Designing a Minibinder against an Archaeal Zinc-Binding Protein

Target, a zinc-binding protein from Archaea: MVRNVNENSQKENEKEILLVSCSGASNTGTLSDCVVRELVNENPKKYKLLCLPALALGRKNAMESLKNASHIIVLDGCAMKCATQILQEKGRSPDVSIELAKDCGIKKNMIPTCEKEDVKKIKELVKRATENW
Starting binder, a 70-residue minibinder: SSESLDDLSLNELRIVFYATFLSASLDPDDRKRIAKAFRAAKSKEELKRIFKKLAKKFGAEEPAEAFLAS

Backbone model:
């Protein structure tokens, strides 16, 4: 909780949090996608969605988003951590990395659905983690 | 207000506590030390102890107590 109490410079200091999901085929991959999209829709001034395929291809706008983000949160559905690996290959480690199966205790299966209770839980986790950002 | 911190799993609480120290001005060496300290904790009680200790080190005791109470 280290912060500057006298922030006058404002606009560039607006906390654009870049959210990245693996969006893989499993339930946890689907959950990662559901969570980040709901967060962006609920608070588009705070949360921005990164297009991971565009980043993987080195697209200019995705690379600029990665470079300019104040914070990056990655939600990976499984131990492969594909989204984290892609970020690292492009020169940036996530500030927060959440592996949904391991960190949140969600049993992985290959059914591509997002249970509403799980979405709510993980959204609250991210909101809590970024409360002071 | 959100779900109580007591409802979080150990790993979820670890993530939340670590994230609260991430600011744009945080020294990279301090970030590494903070991450290591939280990673080493084996209970929620230990995480809370580390959180309070680090908050004191950074002069943020009052906001940290408010965060823990929320």
């Amino acid at each position: 909780m280290v912060r500057n109490v006298n922030e006058n410079s404002q606009k560039e200091n607006e906390k654009e949090i870049l959210l990245v999901s693996c969006s893989g085929a499993s339930n946890t991959g689907t959950l990662s996608d559901c969570v980040v999209r709901e967060l962006v829709n609920e608070n588009p001034k705070k949360y921005k969605l990164l297009c991971l395929p565009a980043l993987a291809l080195g697209r200019k706008n995705a690379m600029e988003s990665l470079k300019n983000a104040s914070h990056i949160i990655v939600l990976d559905g499984c131990a492969m951590k594909c989204a984290t690996q892609i970020l690292q290959e492009k020169g940036r480690s996530p500030d927060v990395s959440i592996e949904l199966a391991k960190d949140c205790g969600i049993k992985k299966n290959m059914i591509p659905t997002c249970e509403k209770e799980d979405v709510k839980k993980i959204k609250e986790l991210v909101k809590r983690a970024t409360e002071n950002w | 207000s959100s779900e109580s911190l007591d409802d979080l799993s150990l790993n979820e609480l670890r993530i939340v506590f670590y994230a609260t120290f991430l600011s744009a001005s945080l020294d990279p060496d301090d970030r590494k030390r903070i991450a290591k300290a939280f990673r080493a904790a084996k209970s929620k009680e230990e995480l809370k102890r580390i959180f309070k200790k680090l908050a004191k080190k950074f002069g943020a005791e009052e906001p940290a107590e408010a965060f823990l109470a929320s």

The site on the target combines helix residues (Lys102 to Cys104, Lys120, Lys121, Glu124, Leu125 and Arg128 to Thr130), strand residues (His71 and Val96 to Ile98) and loop residues (Asp95, Gly105, Glu131 and Trp133). It is a mixed surface, with greasy patches among many charges. The binder meets it mostly through its first helix and the loop before it. In the starting model, binder Ile15 sits against Ile98 and Asp103, binder Glu12 forms a salt bridge with Lys121, and binder Arg31 forms another with Asp95. Structures and outcomes alike are computed: a prediction model's view of the interface, not a laboratory assay, settles every answer below.

1. Does L8F impair binding of this binder to the target? Position 8 is in the loop before the first helix.

Prediction: No, it improves binding, and L8F becomes the current lead. Leu8 only grazes the target's Leu125, whereas Phe8 lies against Glu124, Leu125 and Arg128. The likely reason is that a larger aromatic ring covers more of this patch. The gain comes despite two modelled losses elsewhere: binder Ser9's hydrogen bond to the backbone of Asp103, and binder Glu12's salt bridge with Lys121.

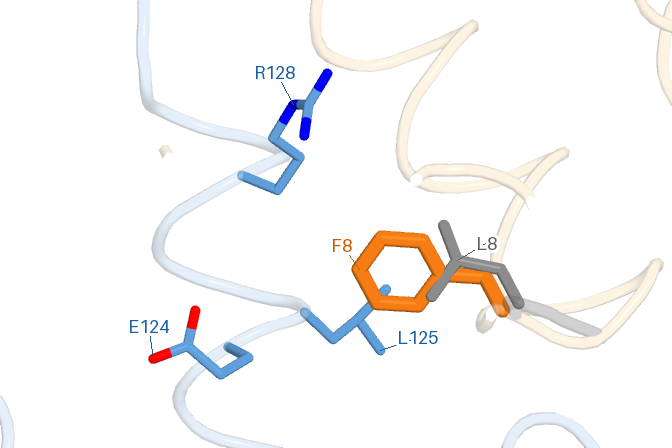
Close-up of L8F with the target's Glu124, Leu125 and Arg128; the old side chain is gray, the new one orange and the target's residues blue. Here and below, any dashes link polar atoms that lie close in one sampled model; a bond that most other predictions lack is treated as absent in the text.

2. Determine whether binding rises after E12I, an edit in the first helix of the binder.

Prediction: No, it falls, and by a large margin, so Glu12 stays. Glu12 contacts the target's Cys104 and Leu125; Ile12 keeps only Leu125, and neighboring binder Asn11 loses its contact with Asp103. The salt bridge to Lys121 is already absent from the current lead, so its loss cannot be the explanation. Still, an acidic side chain plausibly suits a spot close to a lysine better than a purely greasy one.

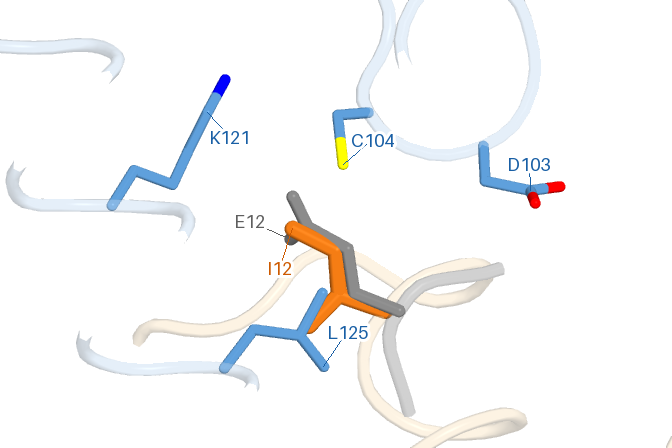
Close-up of E12I with the target's Asp103, Cys104, Lys121 and Leu125.

3. What's the binding outcome of A19M? Ala19 is in the first helix, against the target's Ala129 and Trp133.

Prediction: A reduction, so Ala19 is kept. Met19 holds both of those contacts, and the hydrogen bond from the binder's own backbone to Trp133, and it adds Ile73 and Val96. Binder Glu12 even regains its salt bridge with Lys121, though binder Val16 loses Arg128. More contact does not mean a better score here; perhaps the longer side chain is simply too big for the space.

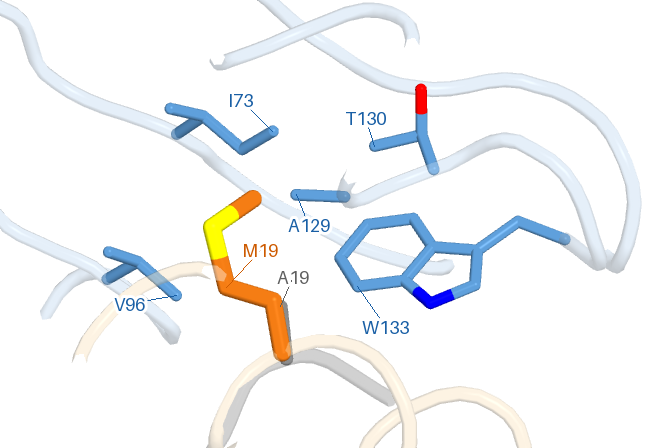
Close-up of A19M with the target's Ile73, Val96, Ala129, Thr130 and Trp133.

4. I'd be much obliged if you could tell me whether F8Q improves the affinity of this binder for the target.

Prediction: No, affinity drops, and the fall is large; Phe8 remains in the current lead. The ring of Phe8 rests on Glu124, Leu125 and Arg128, while Gln8 has only slight contact with Leu125 and Arg128. A new contact between binder Ser23 and Asn132 does not make up for it. Presumably a polar amide is a poor substitute for an aromatic ring on this patch.

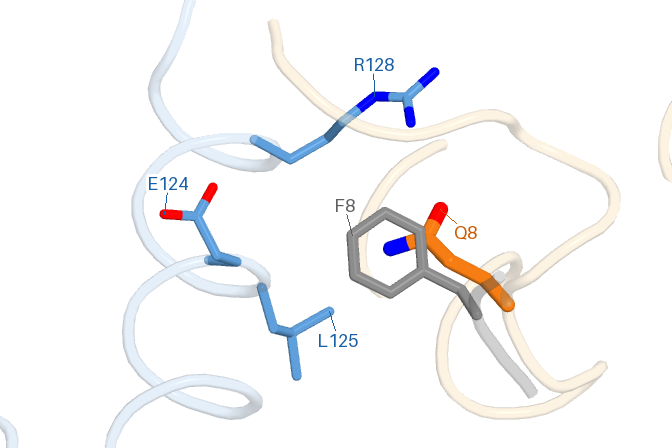
Close-up of F8Q with the target's Glu124, Leu125 and Arg128.

5. Would the S23F variant hurt the binder's grip on the target? Position 23 is near the end of the first helix.

Prediction: Yes, it would weaken binding, so Ser23 stays. Ser23 makes only light contact with the target's Asn132 and Trp133, and Phe23 presses against both. On contacts alone this looks like a gain, so they do not explain the result. One possibility is that a large greasy ring is poorly matched to polar Asn132.

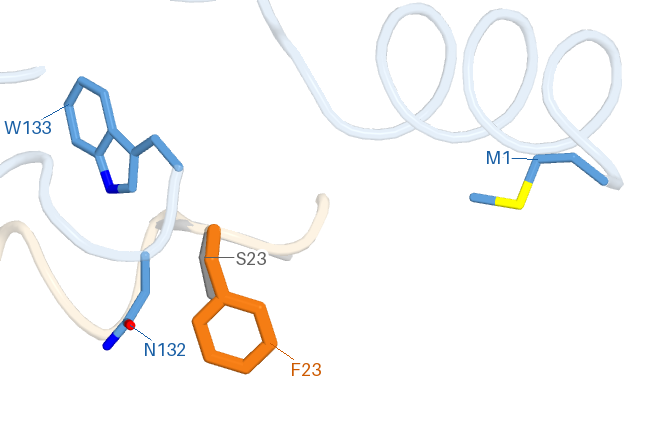
Close-up of S23F with the target's Met1, Asn132 and Trp133.

6. Does T20Q impair binding of this binder to the target? Thr20, in the first helix, lightly touches Ala129 and Asn132.

Prediction: No, it improves binding, and T20Q joins L8F in the current lead. The side chain of Gln20 forms hydrogen bonds with the backbone of Ala129 and with Asn132, replacing two faint contacts. Binder Val16 loses its contact with Ala129 in the same model. The longer, polar amide probably reaches partners that the short threonine does not.

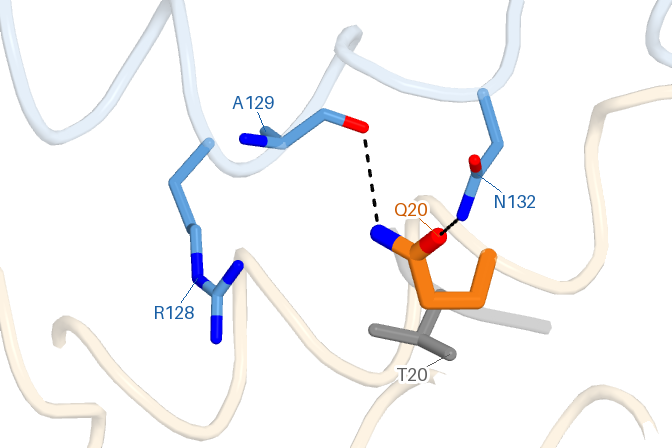
Close-up of T20Q with the target's Arg128, Ala129 and Asn132.

7. Determine whether binding rises after Q20M, which puts a greasy side chain of similar length at the same position.

Prediction: No, it falls, and Gln20 is retained. Met20 still lies against the target's Asn132, but both hydrogen bonds made by Gln20, to Asn132 and to the backbone of Ala129, are gone. This suggests that length alone is not enough at position 20 and that polarity matters too.

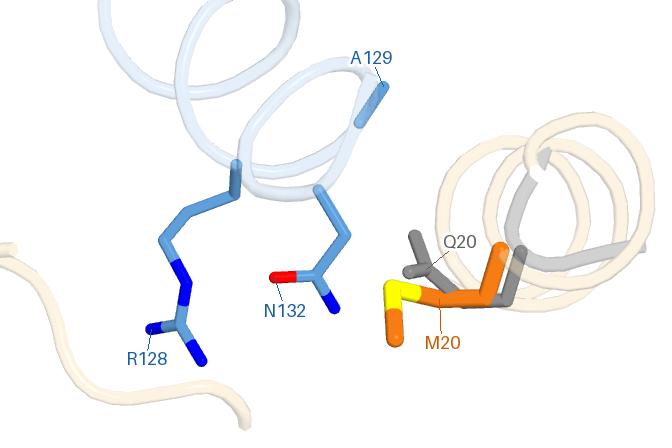
Close-up of Q20M with the target's Arg128, Ala129 and Asn132.

8. What's the binding outcome of Q20E, which keeps the side chain polar but gives it a negative charge?

Prediction: A reduction, so the current lead still carries Gln20. Glu20 keeps a hydrogen bond to the target's Asn132 and adds contact with Met1, but it loses the bond to the backbone of Ala129. Elsewhere, binder Glu12 loses Cys104 and binder Phe67 loses Arg128. A neutral amide seems to suit this spot better than a charged acid.

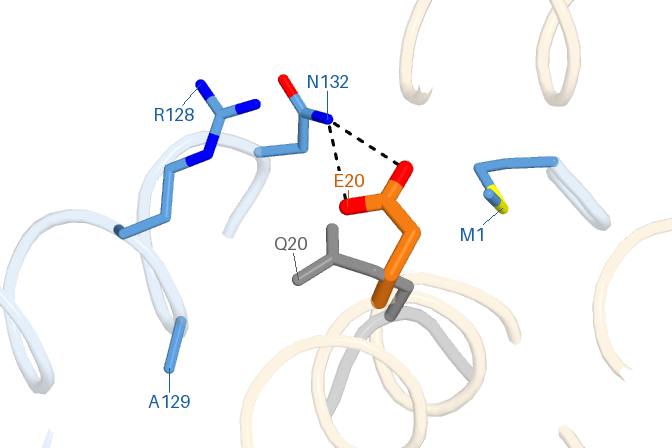
Close-up of Q20E with the target's Met1, Arg128, Ala129 and Asn132.

9. I'd be much obliged if you could tell me whether S2N/E3M/S9N/A24H improves the affinity of this binder for the target. Three of these edits are in the opening loop, and A24H is in the loop after the first helix.

Prediction: Yes, affinity improves, and all four edits enter the current lead. Glu3 sits against the target's Glu124; Met3 contacts both Lys121 and Glu124. Asn9 forms a side-chain hydrogen bond to the backbone of Asp103, which Ser9 only brushes. Asn2 gains a slight touch on Glu124 and His24 one on Lys15, where Ser2 and Ala24 have no steady contact. Removing an acid that faces another acid may help, but the variant cannot show which edit matters.

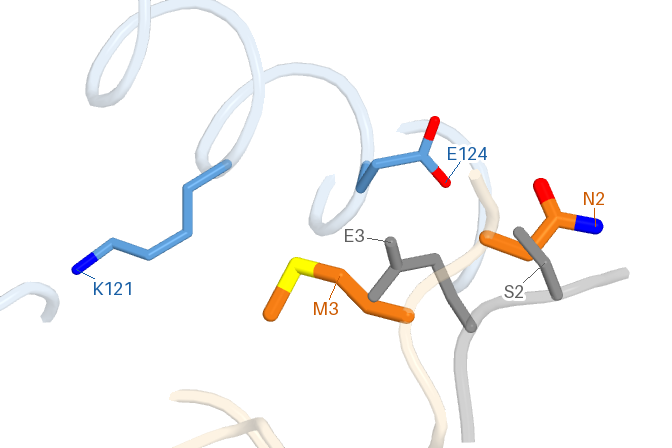
Close-up of E3M and S2N with the target's Lys121 and Glu124.

10. Would the N9T variant hurt the binder's grip on the target?

Prediction: No, binding should hold steady, and Asn9 stays in the current lead. Thr9 makes the same kind of side-chain hydrogen bond to the backbone of the target's Asp103 as Asn9 does. Binder Ser1 also picks up a hydrogen bond to Glu124, with no visible benefit. Both side chains are polar, which probably explains why they are interchangeable here.

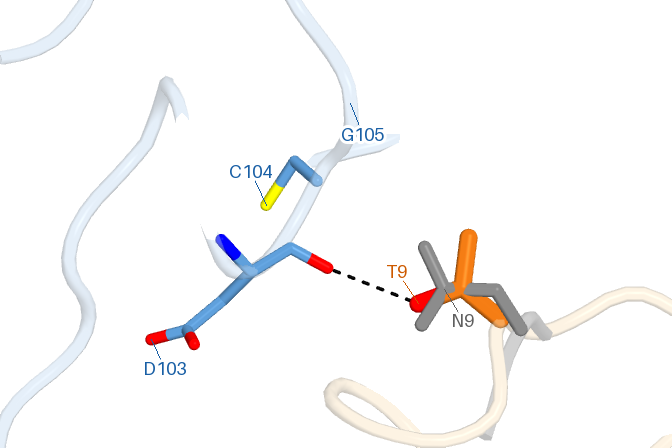
Close-up of N9T with the target's Asp103, Cys104 and Gly105.

11. Does H24V impair binding of this binder to the target?

Prediction: No; binding is left intact, though without a gain, so His24 remains. His24 has only a slight contact with the target's Lys15, and Val24 has no steady contact at all. With so little to lose, a flat result is unsurprising. It also hints that the histidine contributes little to the earlier four-edit improvement.

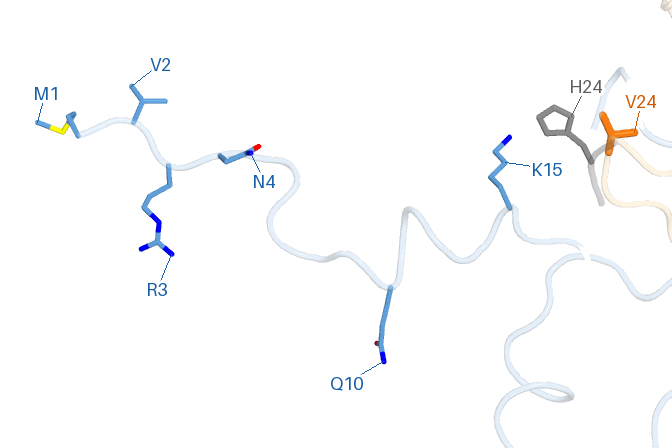
Close-up of H24V with the target's Met1, Val2, Arg3, Asn4, Gln10 and Lys15.

12. Determine whether binding rises after S1T, an edit at the very first residue of the binder.

Prediction: No, it stays flat, and Ser1 is kept. Ser1 brushes the target's Lys120, while Thr1 brushes Glu124 instead. One faint contact replaces another, and the two side chains are both small and polar, so little change is to be expected.

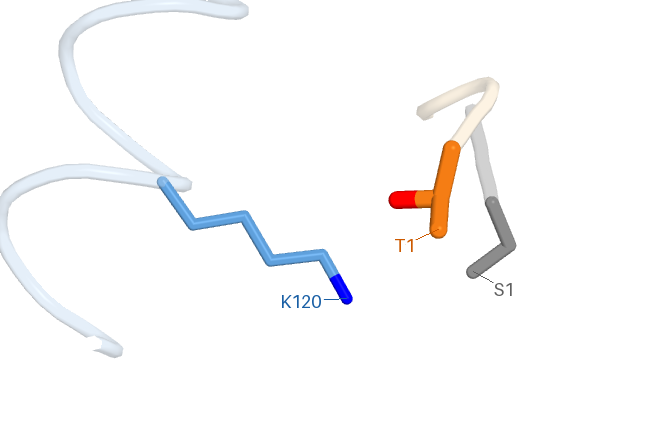
Close-up of S1T with the target's Lys120.

13. What's the binding outcome of A19N, which returns to the first-helix position beside Ala129 and Trp133?

Prediction: A reduction, and a large one; Ala19 holds its place. Asn19 touches the target's Val96 and Ala129 but loses Trp133, including the hydrogen bond from the binder's backbone. The backbone bond from binder Leu22 to His71 disappears as well. Like methionine, asparagine is bigger than alanine, so a need for a small side chain fits both results.

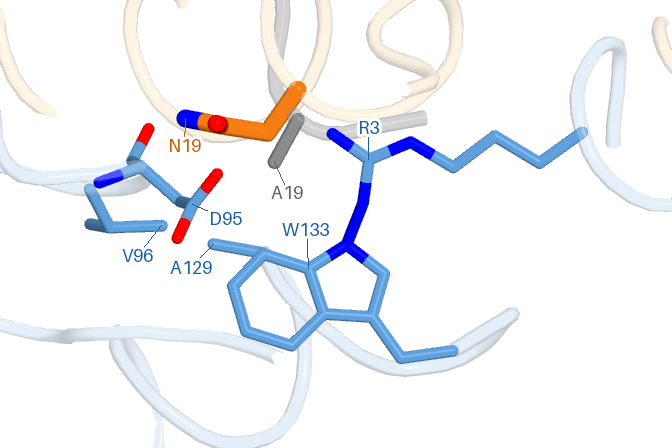
Close-up of A19N with the target's Arg3, Asp95, Val96, Ala129 and Trp133.

14. I'd be much obliged if you could tell me whether F21R improves the affinity of this binder for the target. Phe21 is in the first helix but has no steady contact with the target.

Prediction: No, affinity is steady, and Phe21 stays for now. Arg21 does not reach the target either. Around it, binder Val16 regains Ala129, and the side chain of binder Gln20 trades Asn132 for the backbone of Glu131, while binder Leu22 loses its backbone bond to His71. These gains and losses may roughly cancel.

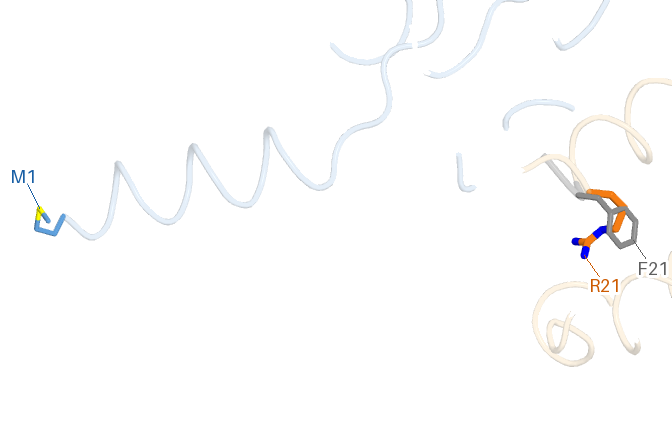
Close-up of F21R with the target's Met1.

15. Would the F21Q variant hurt the binder's grip on the target?

Prediction: No, it would improve it, and F21Q is carried forward. Gln21, like Phe21, has no steady contact with the target. Nearby, binder Gln20 again swaps Asn132 for the backbone of Glu131, binder Leu22 gains contact with His71, and binder Ala19 loses its packing against Trp133. These mixed shifts do not clearly explain the gain.

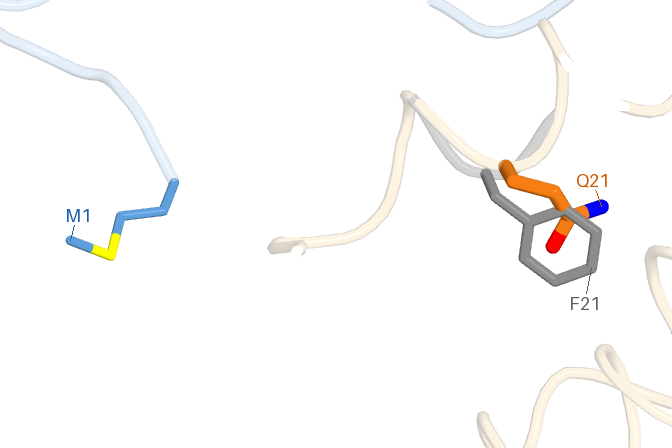
Close-up of F21Q with the target's Met1.

16. Does I15P impair binding of this binder to the target? Ile15 is in the first helix, against Ile98 and Asp103.

Prediction: Yes, binding is impaired, severely, and Ile15 stays. The model cannot place this variant reliably on the target, so there are no new contacts to interpret. Proline tends to disrupt helices, which is the likely cause, since this helix carries much of the interface.

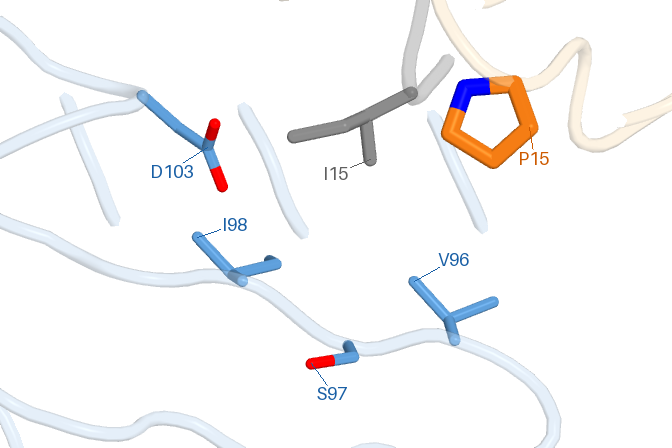
Close-up of I15P, laid onto the earlier design's pose, with the target's Val96, Ser97, Ile98 and Asp103.

The overall best is therefore the F21Q variant, which carries S2N/E3M/L8F/S9N/T20Q/F21Q/A24H and is predicted to be far better than the starting design.

Final binder: SNMSLDDFNLNELRIVFYAQQLSHSLDPDDRKRIAKAFRAAKSKEELKRIFKKLAKKFGAEEPAEAFLAS

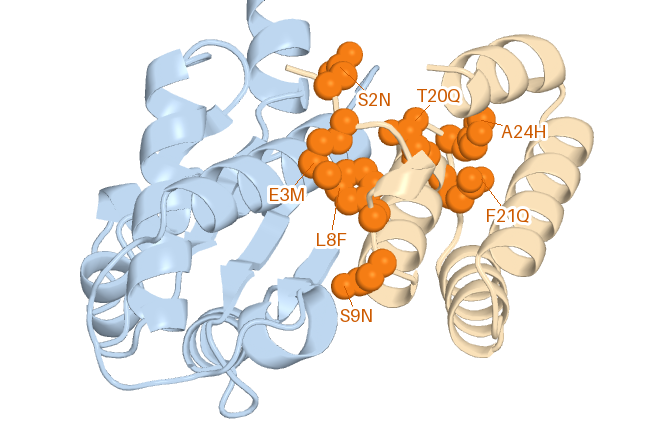
The whole final complex, with the target pale blue, the binder pale orange and the side chains that differ from the start shown as orange spheres.

What does this target want from a binder? The predictions favor an intact first helix, with the loop before it lying along Glu124, Leu125 and Arg128. Position 8 wants an aromatic ring: phenylalanine beats both leucine and glutamine. Position 12 favors glutamate over isoleucine, and position 15 should not be proline. Position 19 wants to stay small, as alanine does. Position 20 favors a neutral, polar glutamine over threonine, methionine or glutamate. Position 21 does better with glutamine than with phenylalanine or arginine, for reasons the contacts leave open. Position 23 is better as serine than as phenylalanine.

Methionine at position 3 is promising, but it arrives with three other edits, so its own share is unknown. Positions 1, 9 and 24 tolerate the single swaps tried. Binder Leu5, Asn11, Val16, Leu22, Arg31, Phe67 and Ser70 also contact the target in the final model, but no variant tests them. Above all, the predictions warn against adding bulk just to gain contacts: A19M and S23F both touch more of the target, and both score worse.